Scientist: The target is a histidine phosphatase family protein from the Terrabacteria group, and the design is a 69-residue minibinder.

Target: MTRVWLIRHGESTRAPDTVVGVTDPPLSEQGLAQARVLAVAMAARPLVRVVSSDRQRALETARIVAEPHSLPVDSTLALREIDFGAWEGRSLADLWSEEPDAARAWEQDISSTPPSFGESLHDLEGRVAMFWAGLTPLPPRGEVAIVAHRGSLAVLRALISGSTVADAFRVELDLGAAIPVVAG

Starting design: MEKRLKAVVNYIKSLKDTNIKANAVKSLYNTMVFIGAMTAEEMADFLADEFKGDDEEVQEVIDSIKESL

Predicted structure:
């Protein structure tokens, strides 16, 4: 049994009312503060491995968390947030105003209806499942930190705990927060 | 831990945006307590001492923390 810390990256520079998926904004000033706060708290944990999404908001958070432990960060595209396609960078208000039929279709069936040129939830589930299969078996001693995004972490949490993704999405994970799960 | 915690406090004090600073103080409290690095009372007392006389927004966060104990 291994404790795994699921960590949501700090706040990025993209405006909070806009869609941010696979686009790559850096950490904001608040995001850097969140990452530094997290790192001092996590310094008390016996981390032996840190894995991250390759997006800089996640990777920067992971590097800050890993530094007190003198650990490298292993990054992967498999942990990226869902690709929102043509919706990347747009506000939700503008999406409902300009593409109401597409927004409604996605809202009604988020699992199998992707945004234009983006991913569905099923697409995200597939790549996260392959990541998890490749990460196991976990280290026999110490703890693992995984730094990623709201959607990819919800999927990962569901895989680890055997819950549904819908139930995992109901658990709030704030920017710069870490939650433990037990795997093995 | 004391060195790393002081370093984070000094970093937070250097933030120019008072809302970002207040959010960082709140985040420091919540994260340290949740992860179990310090107790709620220990952390509240520490923050009250370290940020004594700081911006109004920071004092509001600390007052709210103390009221929640």
């Amino acid at each position: 049994m291994t404790r795994v810390w699921l960590i949501r990256h700090g706040e990025s520079t993209r405006a909070p009312d806009t869609v941010v998926g696979v686009t790559d904004p850096p950490l904001s000033e608040q995001g850097l503060a969140q990452a530094r706060v997290l790192a001092v708290a996590m310094a008390a944990r016996p981390l032996v491995r840190v894995v991250s999404s390759d997006r800089q908001r996640a990777l920067e958070t992971a590097r800050i968390v890993a530094e007190p432990h003198s650990l490298p960060v292993d990054s992967t595209l498999a942990l990226r947030e869902i690709d929102f396609g043509a919706w990347e960078g747009r506000s939700l208000a503008d999406l409902w105003s300009e593409e109401p039929d597409a927004a409604r279709a996605w809202e009604q069936d988020i699992s199998s209806t992707p945004p234009s040129f983006g991913e569905s939830l099923h697409d995200l589930e597939g790549r996260v499942a392959m990541f998890w299969a490749g990460l196991t078996p976990l280290p026999p001693r110490g703890e693992v930190a995984i730094v990623a995004h709201r959607g990819s972490l919800a999927v990962l949490r569901a895989l680890i705990s055997g819950s549904t993704v819908a139930d995992a999405f109901r658990v709030e994970l704030d920017l710069g927060a870490a939650i433990p799960v037990v795997a093995g | 831990m004391e060195k790393r915690l002081k370093a984070v406090v000094n970093y937070i004090k250097s933030l120019k945006d008072t809302n970002i600073k207040a959010n960082a103080v709140k985040s420091l409290y919540n994260t340290m307590v949740f992860i179990g690095a310090m107790t709620a009372e220990e952390m509240a007392d520490f923050l009250a001492d370290e940020f004594k006389g700081d911006d109004e927004e920071v004092q509001e966060v600390i007052d709210s923390i103390k009221e929640s104990l």

How does the design sit?

Colleague: Its first two helices lie against a mostly helical patch. The first meets the target's Ala33, Arg36, Val37 and Val40, with binder Arg4 reaching Glu67 and Pro68. The second runs from target Gln30 past Val37 and Ala41 to Trp5 and Pro180. All structures and changes in binding here are computed predictions, not measurements.

Scientist: What does N10D/S27N do? Binder Asn10 has no stable contact, and Ser27 grazes target Val37.

Colleague: The mutant outperforms the start in silico and becomes the parent, the design each mutant is built on and compared with. Asp10 makes no lasting contact, while Asn27 brushes target Gln34 and Val37. Such light contacts explain little, and neither mutation can be credited alone.

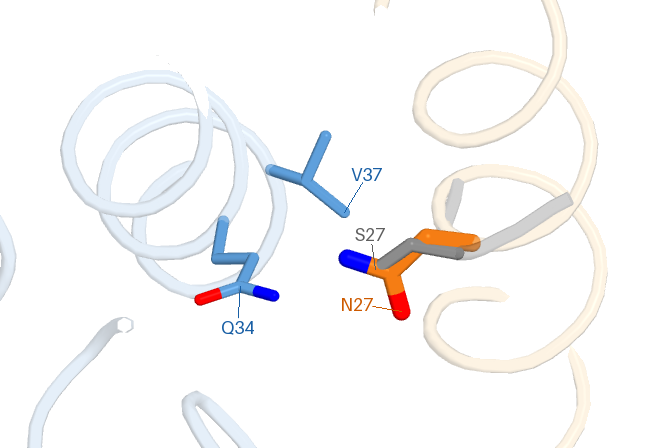
S27N beside target Gln34 and Val37, with the old side chain gray, the new one orange and target residues blue. Throughout, dashed lines are the polar contacts of just the one model drawn; the description keeps to bonds found in a majority of the models.

Scientist: And F34G? Binder Phe34 rests against target Pro180.

Colleague: It outperforms the parent in silico and is carried forward. Gly34 has no stable contact. Binder Val8 gains target Arg36, while binder Asn23 loses a hydrogen bond to Gln30. Perhaps removing the ring lets the helices settle differently.

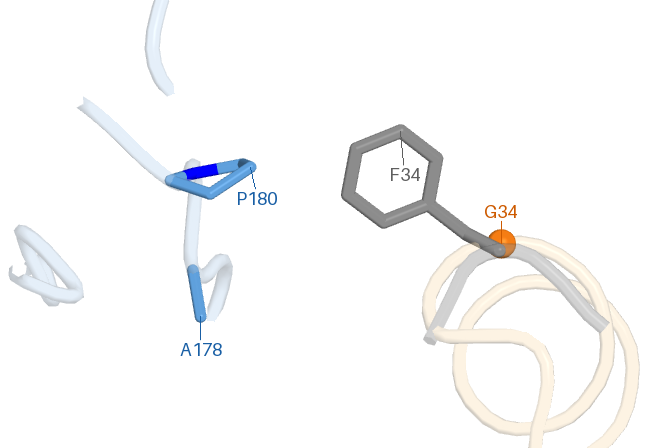
F34G with target Ala178 and Pro180.

Scientist: What about Y11A, where the binder's tyrosine lies against target Ala33 and Arg36?

Colleague: In silico, it underperforms. Ala11 keeps neither contact, and binder Leu15 and Ile20 lose target Glu29 and Gln30, despite new packing on Ala41 and Ala178. A methyl group is probably too short to replace the ring.

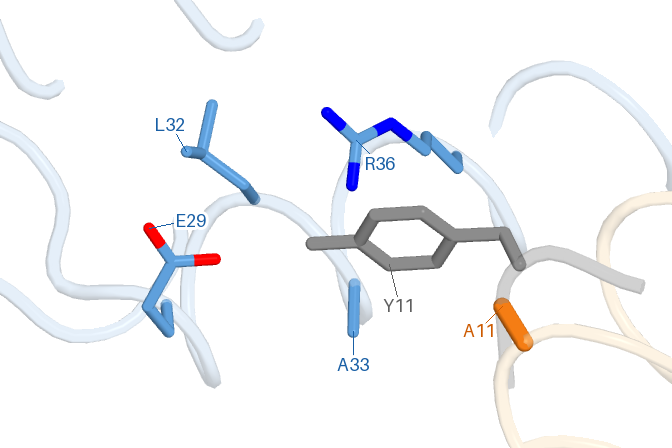
Y11A with target Glu29, Leu32, Ala33 and Arg36.

Scientist: Binder Met32 covers target Val40 and Ala41. How does M32H fare?

Colleague: This mutant underperforms in silico. His32 reaches the same residues, but contacts shift elsewhere, with target Glu29 and Met42 among those lost. A polar ring may be a poor match for this nonpolar surface.

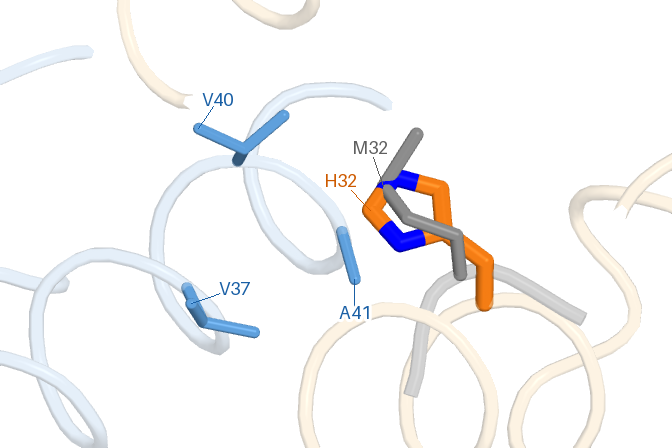
M32H with target Val37, Val40 and Ala41.

Scientist: Take M1I/I12T. Binder Met1 skims target Val40 and Ala44, and Ile12 lightly touches Val37.

Colleague: The pair underperforms the parent in silico. Ile1 settles on target Ala43, while Thr12 has no lasting contact. Binder Tyr11 loses Arg36 and Leu15 loses Glu29, though Arg4 gains a salt bridge to Glu67. Smaller, more polar threonine may support the helix's packing less well, but either mutation could be responsible.

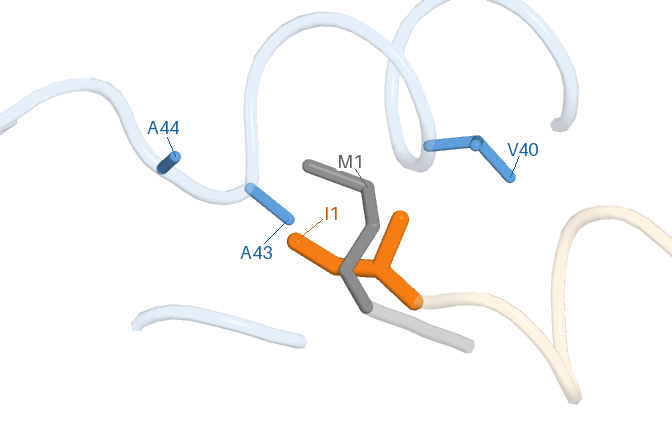
M1I with target Val40, Ala43 and Ala44.

Scientist: What happens with I20F? Binder Ile20 leans on target Gln30.

Colleague: It underperforms in silico. Phe20 still meets Gln30, but binder Tyr11 slips off target Arg36 and Leu15 off Glu29. The larger ring may displace its neighbors.

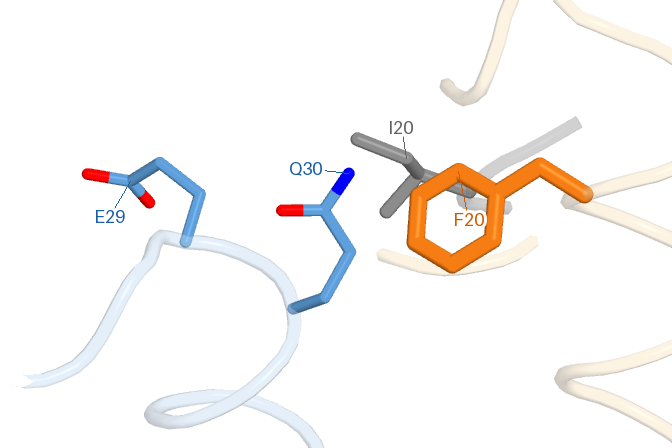
I20F with target Glu29 and Gln30.

Scientist: And R4S? In the parent, binder Arg4 lies against target Pro68.

Colleague: That underperforms by a wide margin in silico. Ser4 only grazes target Val40. Serine likely lacks the length to reach Pro68, and it has no positive charge for the Glu67 salt bridge seen in some of the models.

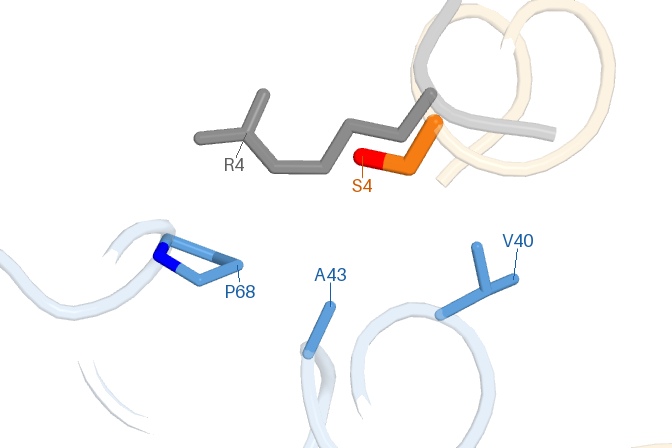
R4S with target Val40, Ala43 and Pro68.

Scientist: Y11F removes the hydroxyl from the binder ring that covers target Ala33 and Arg36. What follows?

Colleague: The mutant underperforms in silico. Phe11 keeps both contacts, and binder Arg4 gains the salt bridge to target Glu67, so the contacts don't account for the drop.

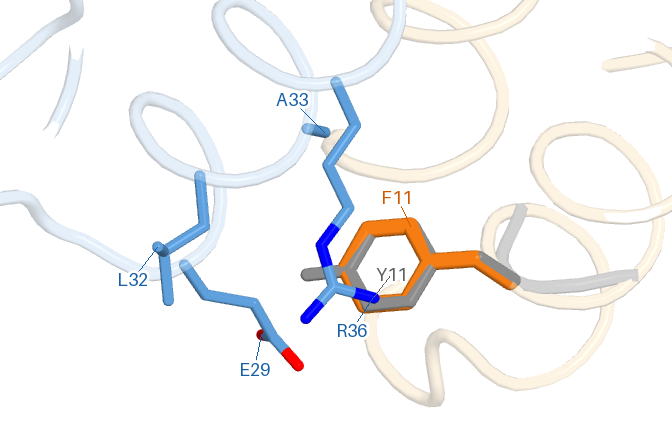
Y11F with target Glu29, Leu32, Ala33 and Arg36.

Scientist: How about V8L? Binder Val8 sits against target Arg36 and Val40.

Colleague: In silico it outperforms the parent by far, and takes its place. Leu8 holds both contacts and adds target Val37. Its extra carbon probably fills the space between the valines and the nonpolar stem of Arg36. Leucine also generally suits helices better than valine.

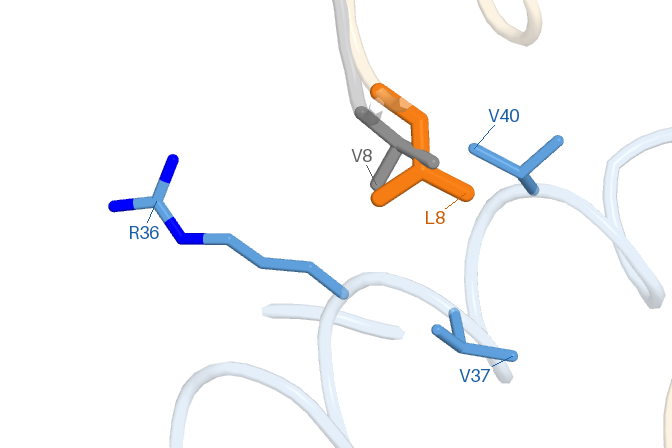
V8L with target Arg36, Val37 and Val40.

Scientist: Then L8M, replacing that binder leucine on target Arg36, Val37 and Val40?

Colleague: It underperforms severely in silico. No reliable binding pose emerges, so there are no new contacts to read. Being hydrophobic is apparently not enough: leucine's branched shape may fit where flexible, unbranched methionine does not.

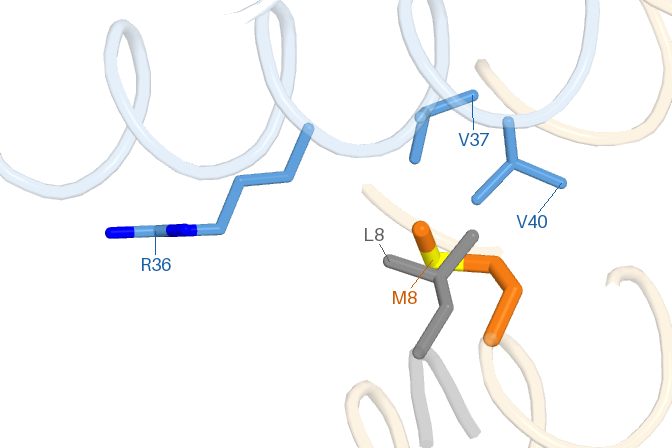
L8M with target Arg36, Val37 and Val40.

Scientist: Consider M1D/M32Q. Binder Met1 brushes target Ala44, and Met32 rests on Val40 and Ala41.

Colleague: Together they underperform heavily in silico. Asp1 has no stable contact, and Gln32 only skims Val40 and Ala41. Binder Leu5, Leu15 and Leu28 lose target Val40, Glu29 and Val37, respectively. A polar side chain at 32 is a plausible cause, echoing histidine, but Asp1 may contribute.

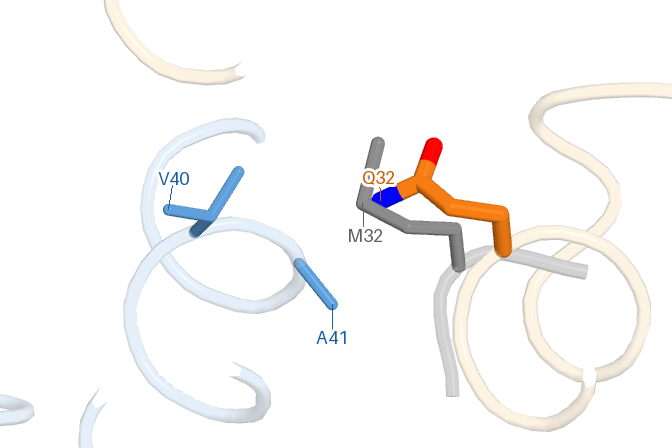
M32Q with target Val40 and Ala41.

Scientist: What does Y11F do in the parent carrying Leu8? Binder Tyr11 still covers target Ala33 and Arg36.

Colleague: Here it performs about equally in silico, and Tyr11 stays. Phe11 preserves both contacts. The hydroxyl seems dispensable in this setting, although the earlier drop suggests that this depends on the surrounding design.

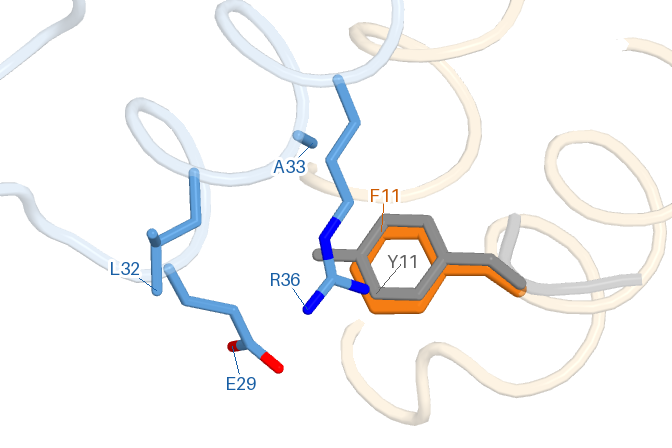
Y11F with target Glu29, Leu32, Ala33 and Arg36.

Scientist: And M32F, at the binder methionine over target Val40 and Ala41?

Colleague: The mutant roughly matches the parent in silico and isn't kept. Phe32 covers the same residues, though binder Leu5 loses Val40. Alongside histidine and glutamine, this suggests that nonpolar character matters more here than exact shape.

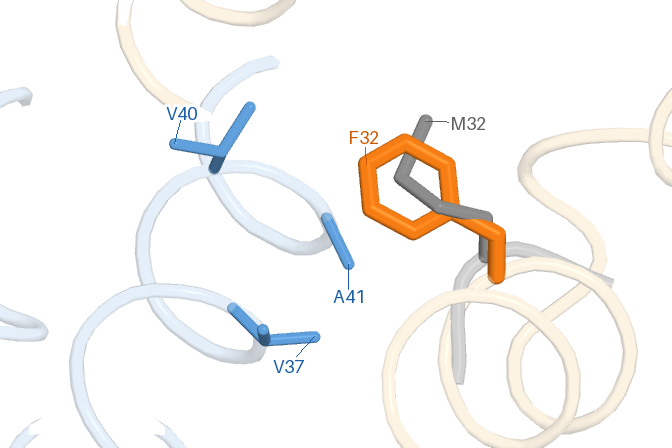
M32F with target Val37, Val40 and Ala41.

Scientist: What of L15K/I20L? Binder Leu15 touches target Glu29, and Ile20 touches both Glu29 and Gln30.

Colleague: The combination underperforms in silico. Lys15 forms a salt bridge with Glu29, while Leu20 keeps Glu29 but loses Gln30. An exposed charge pair may not repay the lost packing, though the two mutations can't be judged separately.

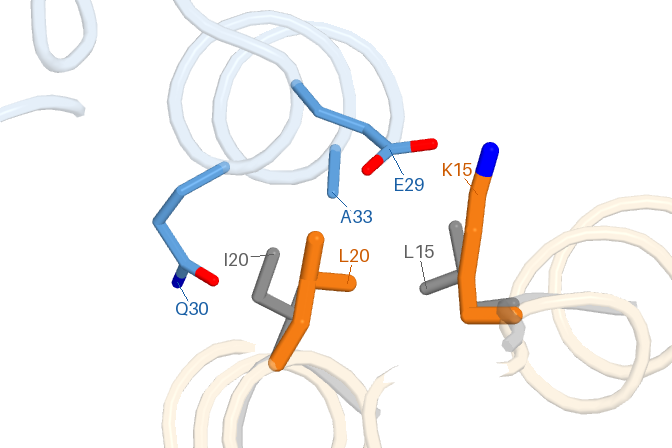
L15K/I20L with target Glu29, Gln30 and Ala33.

Scientist: Binder Ile35 nestles against target Trp5, Ala41 and Met42. How does I35F compare?

Colleague: It comes out about level in silico, so Ile35 remains. Phe35 retains those contacts and adds target Leu38. The pocket seems to have room for a ring, but the added contact brings no clear gain in predicted binding.

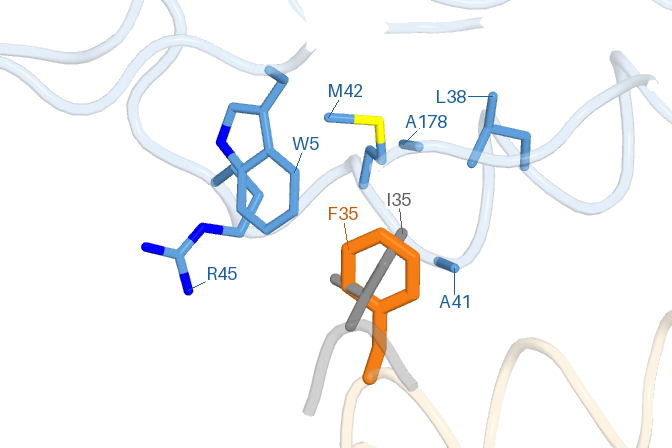
I35F with target Trp5, Leu38, Ala41, Met42, Arg45 and Ala178.

Scientist: And L5W/Y11W? Binder Leu5 lies on target Val40, and Tyr11 on Ala33 and Arg36.

Colleague: This mutant greatly underperforms in silico. Both tryptophans keep those contacts, yet binder Leu15, Ile20 and Met32 lose target Glu29, Gln30 and Val40, respectively. The added bulk may pry the surfaces apart, with either or both rings responsible.

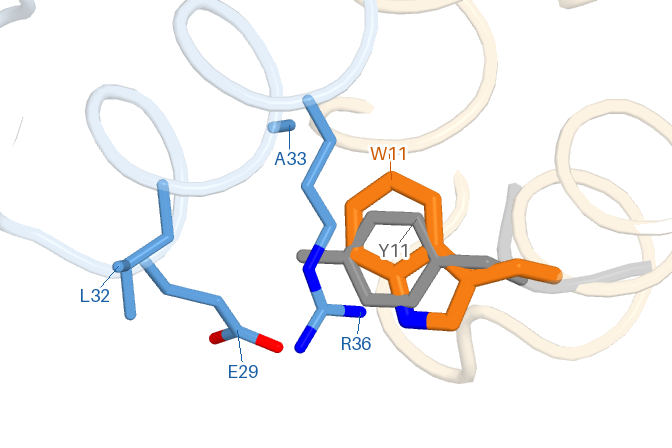
Y11W with target Glu29, Leu32, Ala33 and Arg36.

Scientist: Which design comes out best overall?

Colleague: The one carrying V8L/N10D/S27N/F34G. It far outperforms the start in silico, and its interface is predicted with confidence.

Final design: MEKRLKALVDYIKSLKDTNIKANAVKNLYNTMVGIGAMTAEEMADFLADEFKGDDEEVQEVIDSIKESL

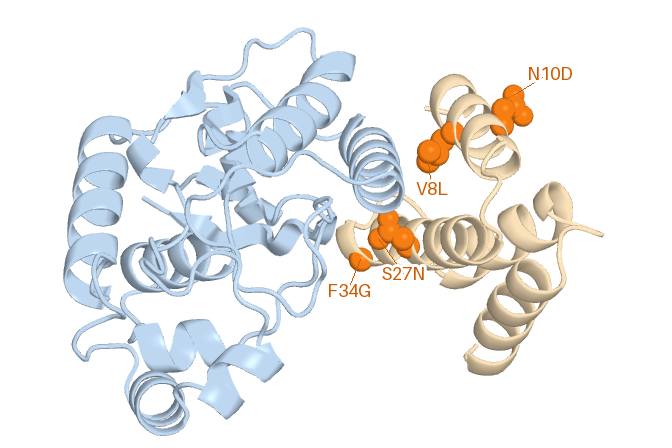
The whole final complex, with the target pale blue, the binder pale orange and side chains that differ from the start as orange spheres.

Scientist: So what does this target want from a binder?

Colleague: The predictions favor nonpolar packing along the target helix bearing Val37, Val40 and Ala41. Binder position 8 does best with leucine, flanked by Leu5, Leu28 and Thr31. Position 32 suits methionine or phenylalanine, and position 35 takes isoleucine or phenylalanine against target Trp5 and Met42. Position 11 wants a ring over target Ala33 and Arg36, with tyrosine the safer choice. At the edges, they favor binder Arg4 reaching target Glu67 and Pro68, and Leu15 and Ile20 against Glu29 and Gln30. Glycine is preferred to phenylalanine at binder position 34.

They argue against shortening binder positions 4 or 11, and against methionine at 8, polar side chains at 32, phenylalanine at 20, or paired tryptophans at 5 and 11. A new contact or salt bridge does not by itself improve predicted binding, especially when packing is lost elsewhere.